Nanobody substitutions against a Methylobacterium DUF6894 domain-containing protein

Target, the DUF6894 domain-containing protein from Methylobacterium: MPRYFFNIRDRTGLIDDPDGDEVASVAAVQVLAKAIVDDILGNPGTYGDPQAWQRRSFEITDETGDIVLVVPFDDRVADD

Starting nanobody, numbered sequentially along the chain: EVQLVESGGGLVQAGGSLRLSCVASGIGSSVLYMAWYRQPPGNERDWVATIVLWLKFYADSVKGRFTVSRDNAKNTLYLQMNSLEPEDTATYYCWDQPRNIWGQGTLVTVSS

Modelled complex:
Amino acid sequence: MPRYFFNIRDRTGLIDDPDGDEVASVAAVQVLAKAIVDDILGNPGTYGDPQAWQRRSFEITDETGDIVLVVPFDDRVADD
Amino acid sequence: EVQLVESGGGLVQAGGSLRLSCVASGIGSSVLYMAWYRQPPGNERDWVATIVLWLKFYADSVKGRFTVSRDNAKNTLYLQMNSLEPEDTATYYCWDQPRNIWGQGTLVTVSS
């Protein structure tokens, strides 16, 4: 199963996912990442200030280091 | 049919430690994005900890004492509980939030 790294981009730089996780496809990565974004923005008691998160993105890479997907935390870009 | 089965609960003295396990099974199951909750006797279910990929989040009442972790090869979520207090007595549940599936719970009793 392919391995993807769910790195977090913010104003100060990139926070690397240290281990990555196996996910079946890029389509499955997108579904997972969008679900996590929605949960993080919807649950500030768990995850902290949603405005701080909205300045971030998932910058998802494969094992070669290539970016395969970028998922912003800005809820105004919510999936429709 | 994703199923979650918790284990590792029991009776422990204050100051002691336990490690809870939550084994996920079934097609489509994973432990990448899961939470621990607990229900003290006669009370509502309270959030304990959440793991999202490599990110870990804790309720204030357990910070520094509890650690959530996962082992993808075993499809298992863990909760390491240290410095246990009588107030930690509860049934502990794991939760697959995307699928809204709960385990059956494992009872932790902390005696003073």

All structures and binding effects here are computed predictions, not experimental measurements.

Design 1. The starting nanobody, our first incumbent, receives three CDR2 substitutions: threonine 50 to leucine, valine 52 to glutamine and phenylalanine 57 to aspartate. All three original residues touch target Tyr47, with Val52 also reaching target Ile36 and Phe57 target Trp53. The modelled interface deteriorates sharply. The pose shifts and none of the replacements keeps a steady contact, possibly because polar groups suit this hydrophobic patch poorly.

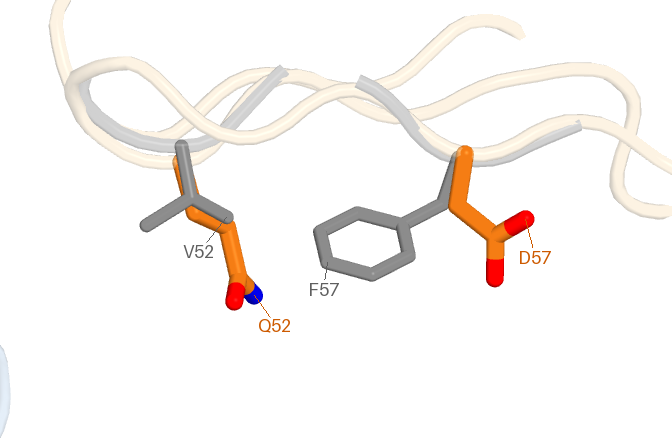
Phenylalanine 57 to aspartate and valine 52 to glutamine, with the old binder overlaid on the new pose; close-ups show old side chains gray, new ones orange and target residues blue, though none is near enough here. The close-ups each come from a single predicted structure, whose polar contacts are dashed; the text goes by what most predictions agree on, which may be fewer bonds.

Design 2. The substitutions are leucine 32 to glutamine, leucine 53 to serine and leucine 55 to phenylalanine. These leucines contact, respectively, target Asp21; Phe6, Ile36 and Phe58; and Ile8. The design is predicted to bind far more weakly. No reliable pose emerges, so blaming the lost hydrophobic bulk at 53 is only a guess.

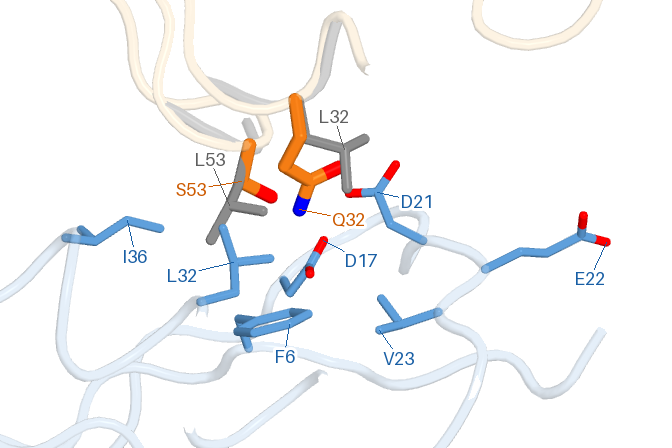
Leucine 53 to serine and leucine 32 to glutamine, overlaid on the earlier pose near target Phe6, Asp21 and Ile36.

Design 3. Tyrosine 33 goes to lysine and phenylalanine 57 to alanine. In CDR1, Tyr33 lies against target Ile36 and Asp39, hydrogen-bonding to the latter, while Phe57 meets target Tyr47 and Trp53. The pair is computed to be strongly unfavorable. Lys33 retains only target Asp39 and Ala57 touches only target Thr46, suggesting that lost aromatic packing is costly.

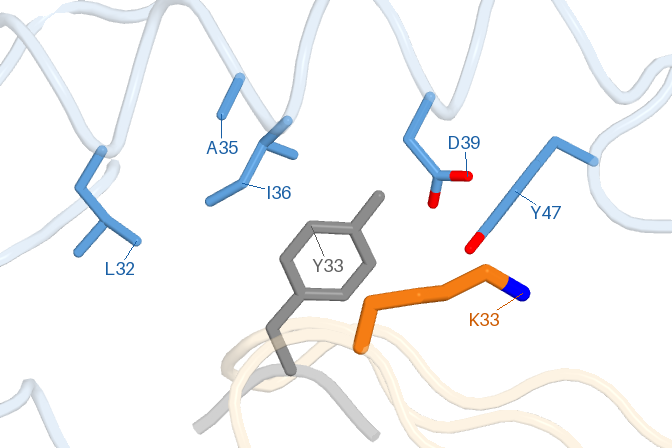
Tyrosine 33 to lysine beside target Ile36, Asp39 and Tyr47.

Design 4. This combines leucine 32 to phenylalanine, tryptophan 54 to arginine and leucine 55 to tyrosine. On the target, the old residues touch Asp21 (from 32), Asp17 and Pro18 (from 54), and Ile8 (from 54 and 55). It comes out far behind in the prediction. The pose is too uncertain for contacts to explain why.

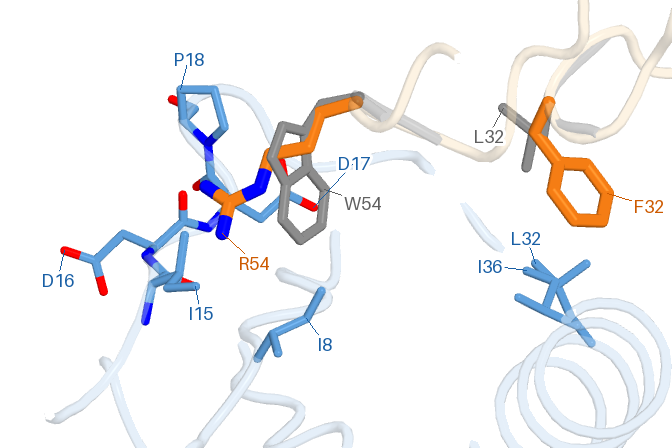
Tryptophan 54 to arginine and leucine 32 to phenylalanine, overlaid on the earlier pose near target Ile8, Pro18 and Leu32.

Design 5. The only substitution is leucine 32 to glycine, removing a side chain that rests on target Asp21. This is expected to help, and the design becomes the incumbent. Gly32 has no lasting contact, while binder Trp54 gains target Asp16 and binder Leu53 loses target Phe58. Perhaps leucine is an awkward neighbor for a carboxylate, but the contacts offer no clear explanation.

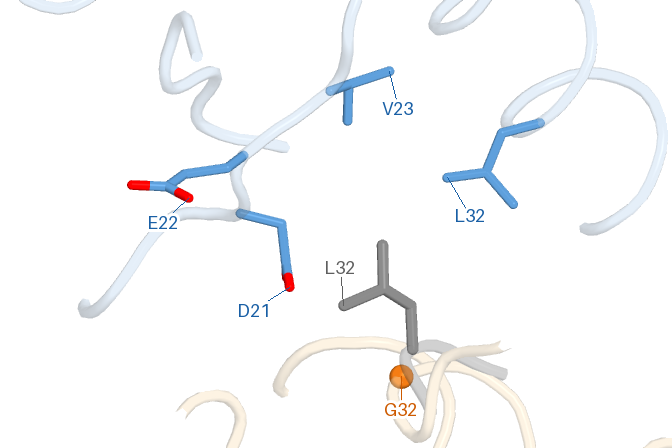
Leucine 32 to glycine near target Asp21, Glu22, Val23 and Leu32.

Design 6. Glycine 32 goes to tyrosine, alongside proline 98 to leucine and asparagine 100 to aspartate in CDR3. None of the outgoing residues contacts the target steadily. The modelled interface improves, and all three enter the incumbent. Tyr32 spans target Asp21 and Leu32, Leu98 grazes target Leu32 and Ala35, and Asp100 makes no steady contact. Binder Tyr33 also gains target Leu32, and binder Leu53 recovers target Phe58. Broader packing probably contributes, though credit cannot be divided.

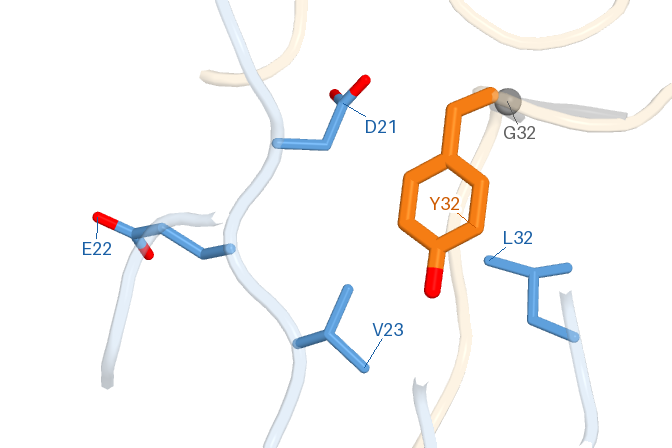
Glycine 32 to tyrosine near target Asp21, Val23 and Leu32.

Design 7. Next is leucine 98 to valine, where the leucine only brushes target Leu32 and Ala35. The prediction puts it far behind the incumbent. Val98 has no steady contact, and binder Tyr33 loses target Leu32. Leucine may support that neighboring packing, but such small differences hardly explain the size of the drop.

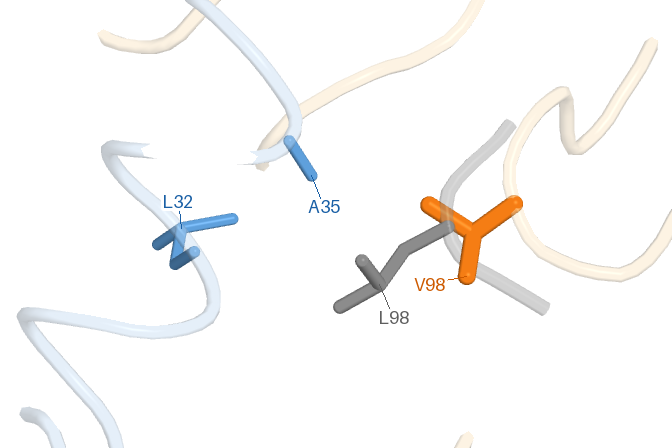
Leucine 98 to valine beside target Leu32 and Ala35.

Design 8. Here we have tyrosine 32 to glutamine, leucine 53 to valine and phenylalanine 57 to proline. The originals cover, respectively, target Asp21 and Leu32; Phe6, Ile36 and Phe58; and Tyr47 and Trp53. Much weaker binding is predicted. Gln32 loses target Leu32, Val53 loses Ile36 and Phe58, and Pro57 loses Trp53. The salt bridge from framework Arg70 and hydrogen bond from framework Asn72 to target Asp21 also disappear. A few new contacts apparently cannot offset this.

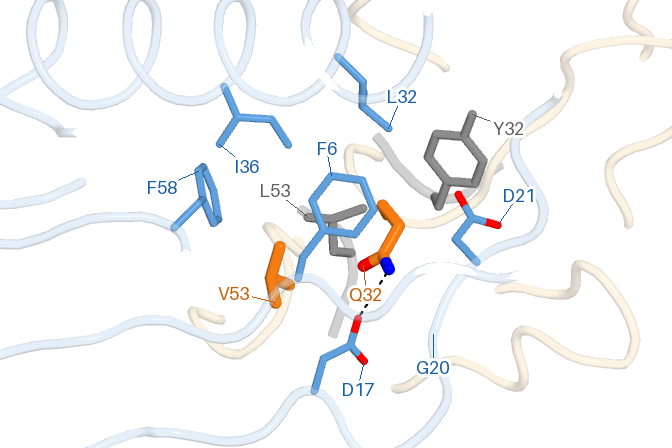
Leucine 53 to valine and tyrosine 32 to glutamine near target Phe6, Asp21, Ile36 and Phe58.

Design 9. Tryptophan 54 goes to phenylalanine and glutamine 97 to lysine. In the incumbent, Trp54 covers target Ile8 and Ile15 through Pro18 and hydrogen-bonds to the target's Phe6 backbone, while Gln97 hydrogen-bonds to target Asp39. The design is predicted to bind more tightly, so both substitutions are kept. Phe54 preserves the packing without the hydrogen bond, Lys97 forms a salt bridge with target Asp39, and binder Tyr33 adds a hydrogen bond to the target's Ala35 backbone. The charge pair is a plausible cause, but neither substitution is tested alone.

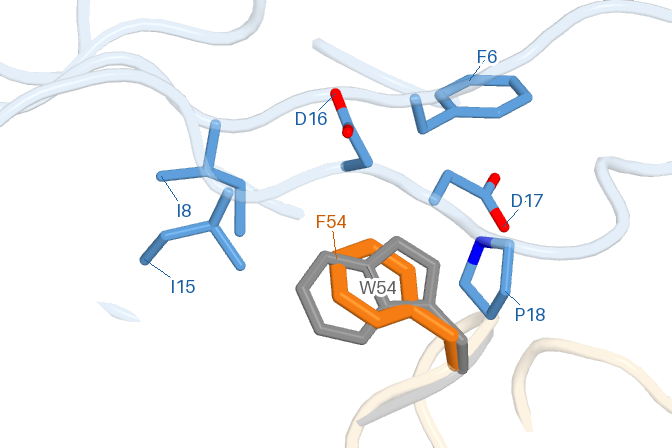
Tryptophan 54 to phenylalanine among target Phe6, Ile8 and Ile15 through Pro18.

Design 10. The substitutions are tyrosine 33 to arginine, leucine 53 to arginine and leucine 98 to methionine. On the target, Tyr33 engages Leu32, Ala35, Ile36 and Asp39; Leu53 meets Phe6, Ile36 and Phe58; and Leu98 skims Leu32 and Ala35. Together they are expected to hurt badly. Arg33 forms a salt bridge with target Asp39 and Arg53 with target Asp17 and Asp21, while Met98 has no steady contact. These charge pairs seemingly cannot repay reduced hydrophobic packing and the loss of both framework bonds to Asp21.

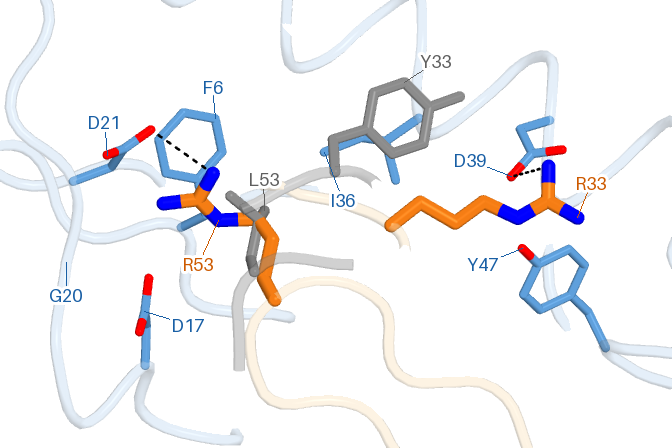
Leucine 53 and tyrosine 33 to arginine near target Asp17, Asp21, Ile36 and Asp39.

Design 11. Tyrosine 33 to lysine now appears alone, replacing the ring against target Leu32, Ile36 and Asp39 and its hydrogen bonds to Ala35 and Asp39. This is computed to be highly unfavorable. Lys33 offers only a salt bridge to target Asp39, though binder Tyr32 and Thr50 pick up contacts. Tyrosine probably suits this helix because it serves both its nonpolar and polar groups.

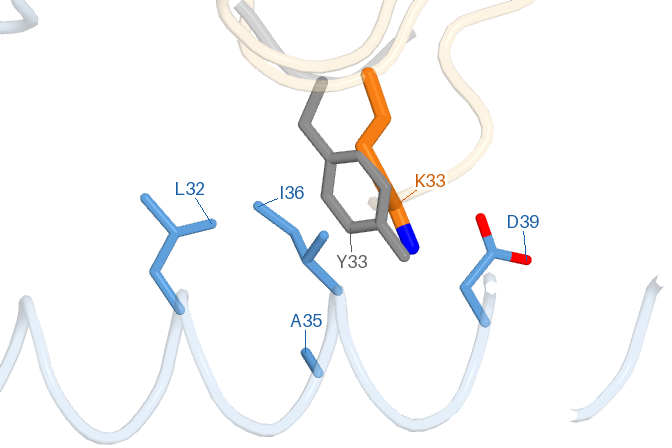
Tyrosine 33 to lysine beside target Leu32, Ala35, Ile36 and Asp39.

Design 12. Phenylalanine 54 to arginine replaces the ring lying across target Ile8 and Ile15 through Pro18. The design comes out behind in the prediction. Arg54 keeps only target Asp17 and Pro18 and forms no salt bridge. Despite the aspartates, this site appears to prefer a ring that also reaches the isoleucines.

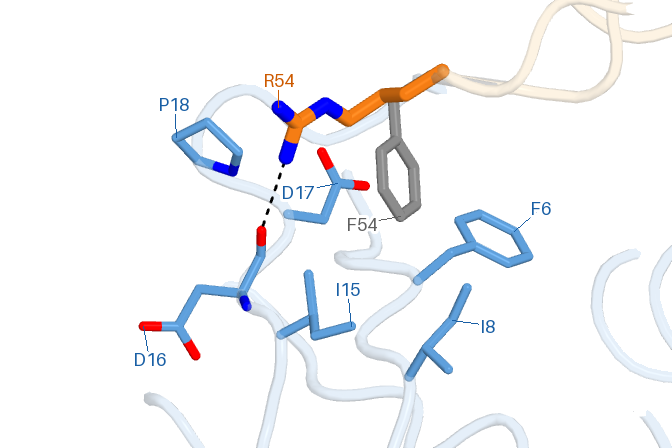
Phenylalanine 54 to arginine near target Ile8 and Ile15 through Pro18.

Design 13. Tyrosine 33 goes to isoleucine, threonine 50 to methionine and leucine 98 to phenylalanine. Beforehand, Tyr33 engages target Leu32, Ala35, Ile36 and Asp39, Thr50 touches target Tyr47, and Leu98 lightly meets target Leu32 and Ala35. The modelled interface deteriorates. Met50 adds target Thr46 and Phe98 packs more fully, but Ile33 retains only target Ile36, and binder Leu53 loses target Phe58. The missing tyrosine interactions may outweigh the gains.

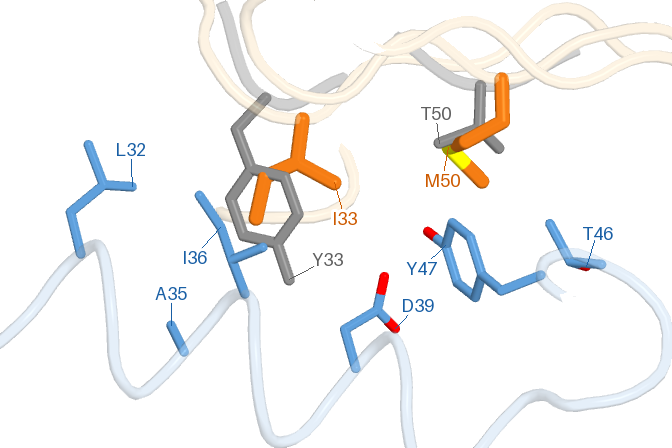
Tyrosine 33 to isoleucine and threonine 50 to methionine near target Ile36, Asp39, Thr46 and Tyr47.

Design 14. This pairs tyrosine 33 to phenylalanine with leucine 53 to tyrosine. Tyr33 hydrogen-bonds to target Ala35 and Asp39, and Leu53 sits against target Phe6, Ile36 and Phe58. Predicted binding is far weaker. Phe33 lacks both hydrogen bonds. Tyr53 loses target Phe58 and hydrogen-bonds to target Asp21, which loses its framework partners as binder Arg70 switches to target Asp19. Either substitution could be responsible.

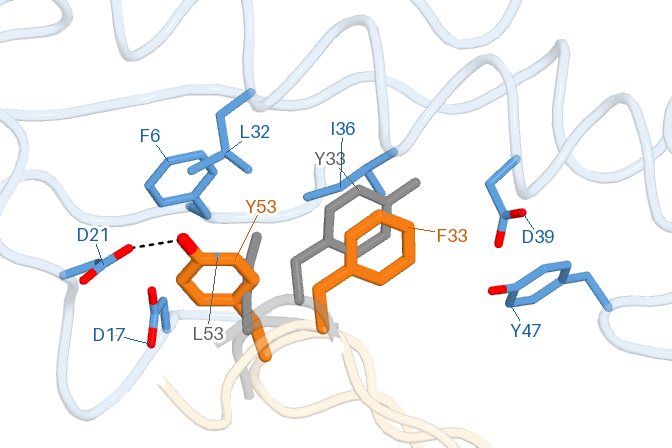
Leucine 53 to tyrosine and tyrosine 33 to phenylalanine near target Phe6, Asp21, Ile36 and Asp39.

Design 15. Tyrosine 32 goes to asparagine and tyrosine 33 to arginine. Both rings touch target Leu32, the first also reaching Asp21 and the second Ala35, Ile36 and Asp39. The combination is expected to hurt. Asn32 keeps only target Leu32, while Arg33 keeps target Ile36 and forms a salt bridge with Asp39. Again, a charge pair seems insufficient to replace broad contact.

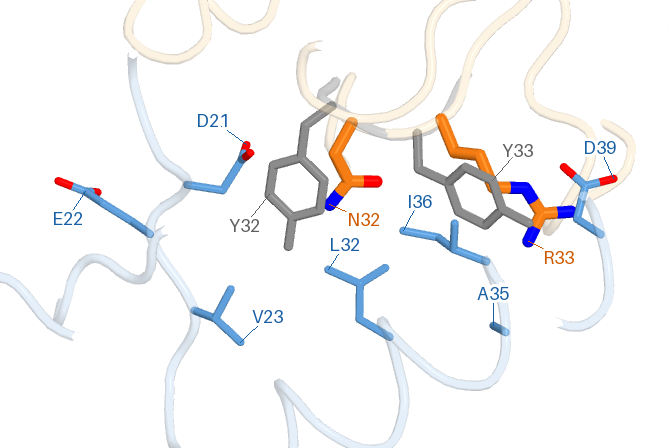
Tyrosine 33 to arginine and tyrosine 32 to asparagine near target Asp21, Leu32, Ile36 and Asp39.

Design 16. The substitutions are tyrosine 33 to leucine, leucine 53 to histidine and phenylalanine 54 to histidine. The originals contact, respectively, the target helix from Leu32 to Asp39; Phe6, Ile36 and Phe58; and Ile8 and Ile15 through Pro18. The result is computed to be very unfavorable. Leu33 retains only target Asp39, His53 trades target Ile36 and Phe58 for hydrogen bonds to Asp17 and Asp21, and His54 loses both target isoleucines. Lost hydrophobic contact is the likely common cost.

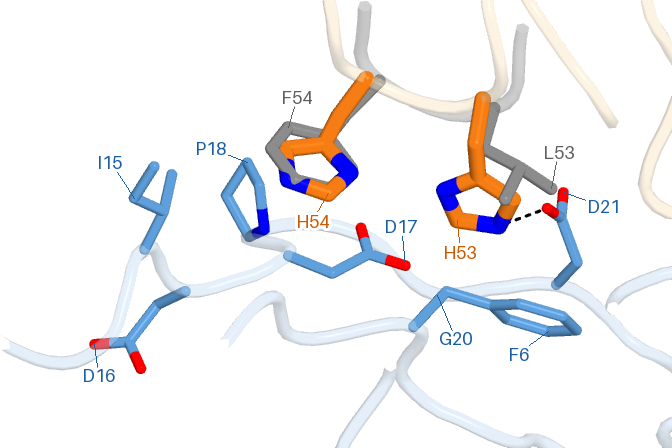
Phenylalanine 54 and leucine 53 to histidine near target Phe6, Ile15, Asp17 and Asp21.

The best overall is design 9, which has a confidently modelled interface and is predicted to bind far more tightly than the start. It carries Tyr32, Phe54, Lys97, Leu98 and Asp100: EVQLVESGGGLVQAGGSLRLSCVASGIGSSVYYMAWYRQPPGNERDWVATIVLFLKFYADSVKGRFTVSRDNAKNTLYLQMNSLEPEDTATYYCWDKLRDIWGQGTLVTVSS

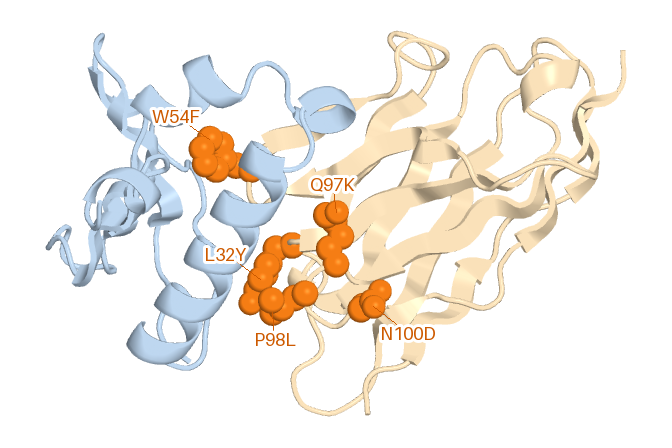
The final complex, with the target pale blue, the binder pale orange and side chains that differ from the start as orange spheres.

For this target, the predictions favor hydrophobic coverage supported by a few polar bonds. At binder position 33, that means tyrosine, packing against the target helix and hydrogen-bonding to its Ala35 backbone and Asp39. In CDR2, it means a leucine at 53 for target Phe6, Ile36 and Phe58, and a nonpolar ring at 54 for target Ile8 and Ile15 through Pro18. Binder Trp47, Thr50, Val52 and Phe57 cover the patch around target Thr46, Tyr47 and Trp53, though their individual importance is untested. Position 32 is more permissive, with glycine and tyrosine both appearing in improved models.

The favored charge pairs are binder Lys97 with target Asp39 and binder Arg70, supported by Asn72, with target Asp21. The predictions argue against shortening binder Leu98 to valine, and against chasing the target's aspartates with charged or polar replacements at 33, 53 or 54 at the expense of packing.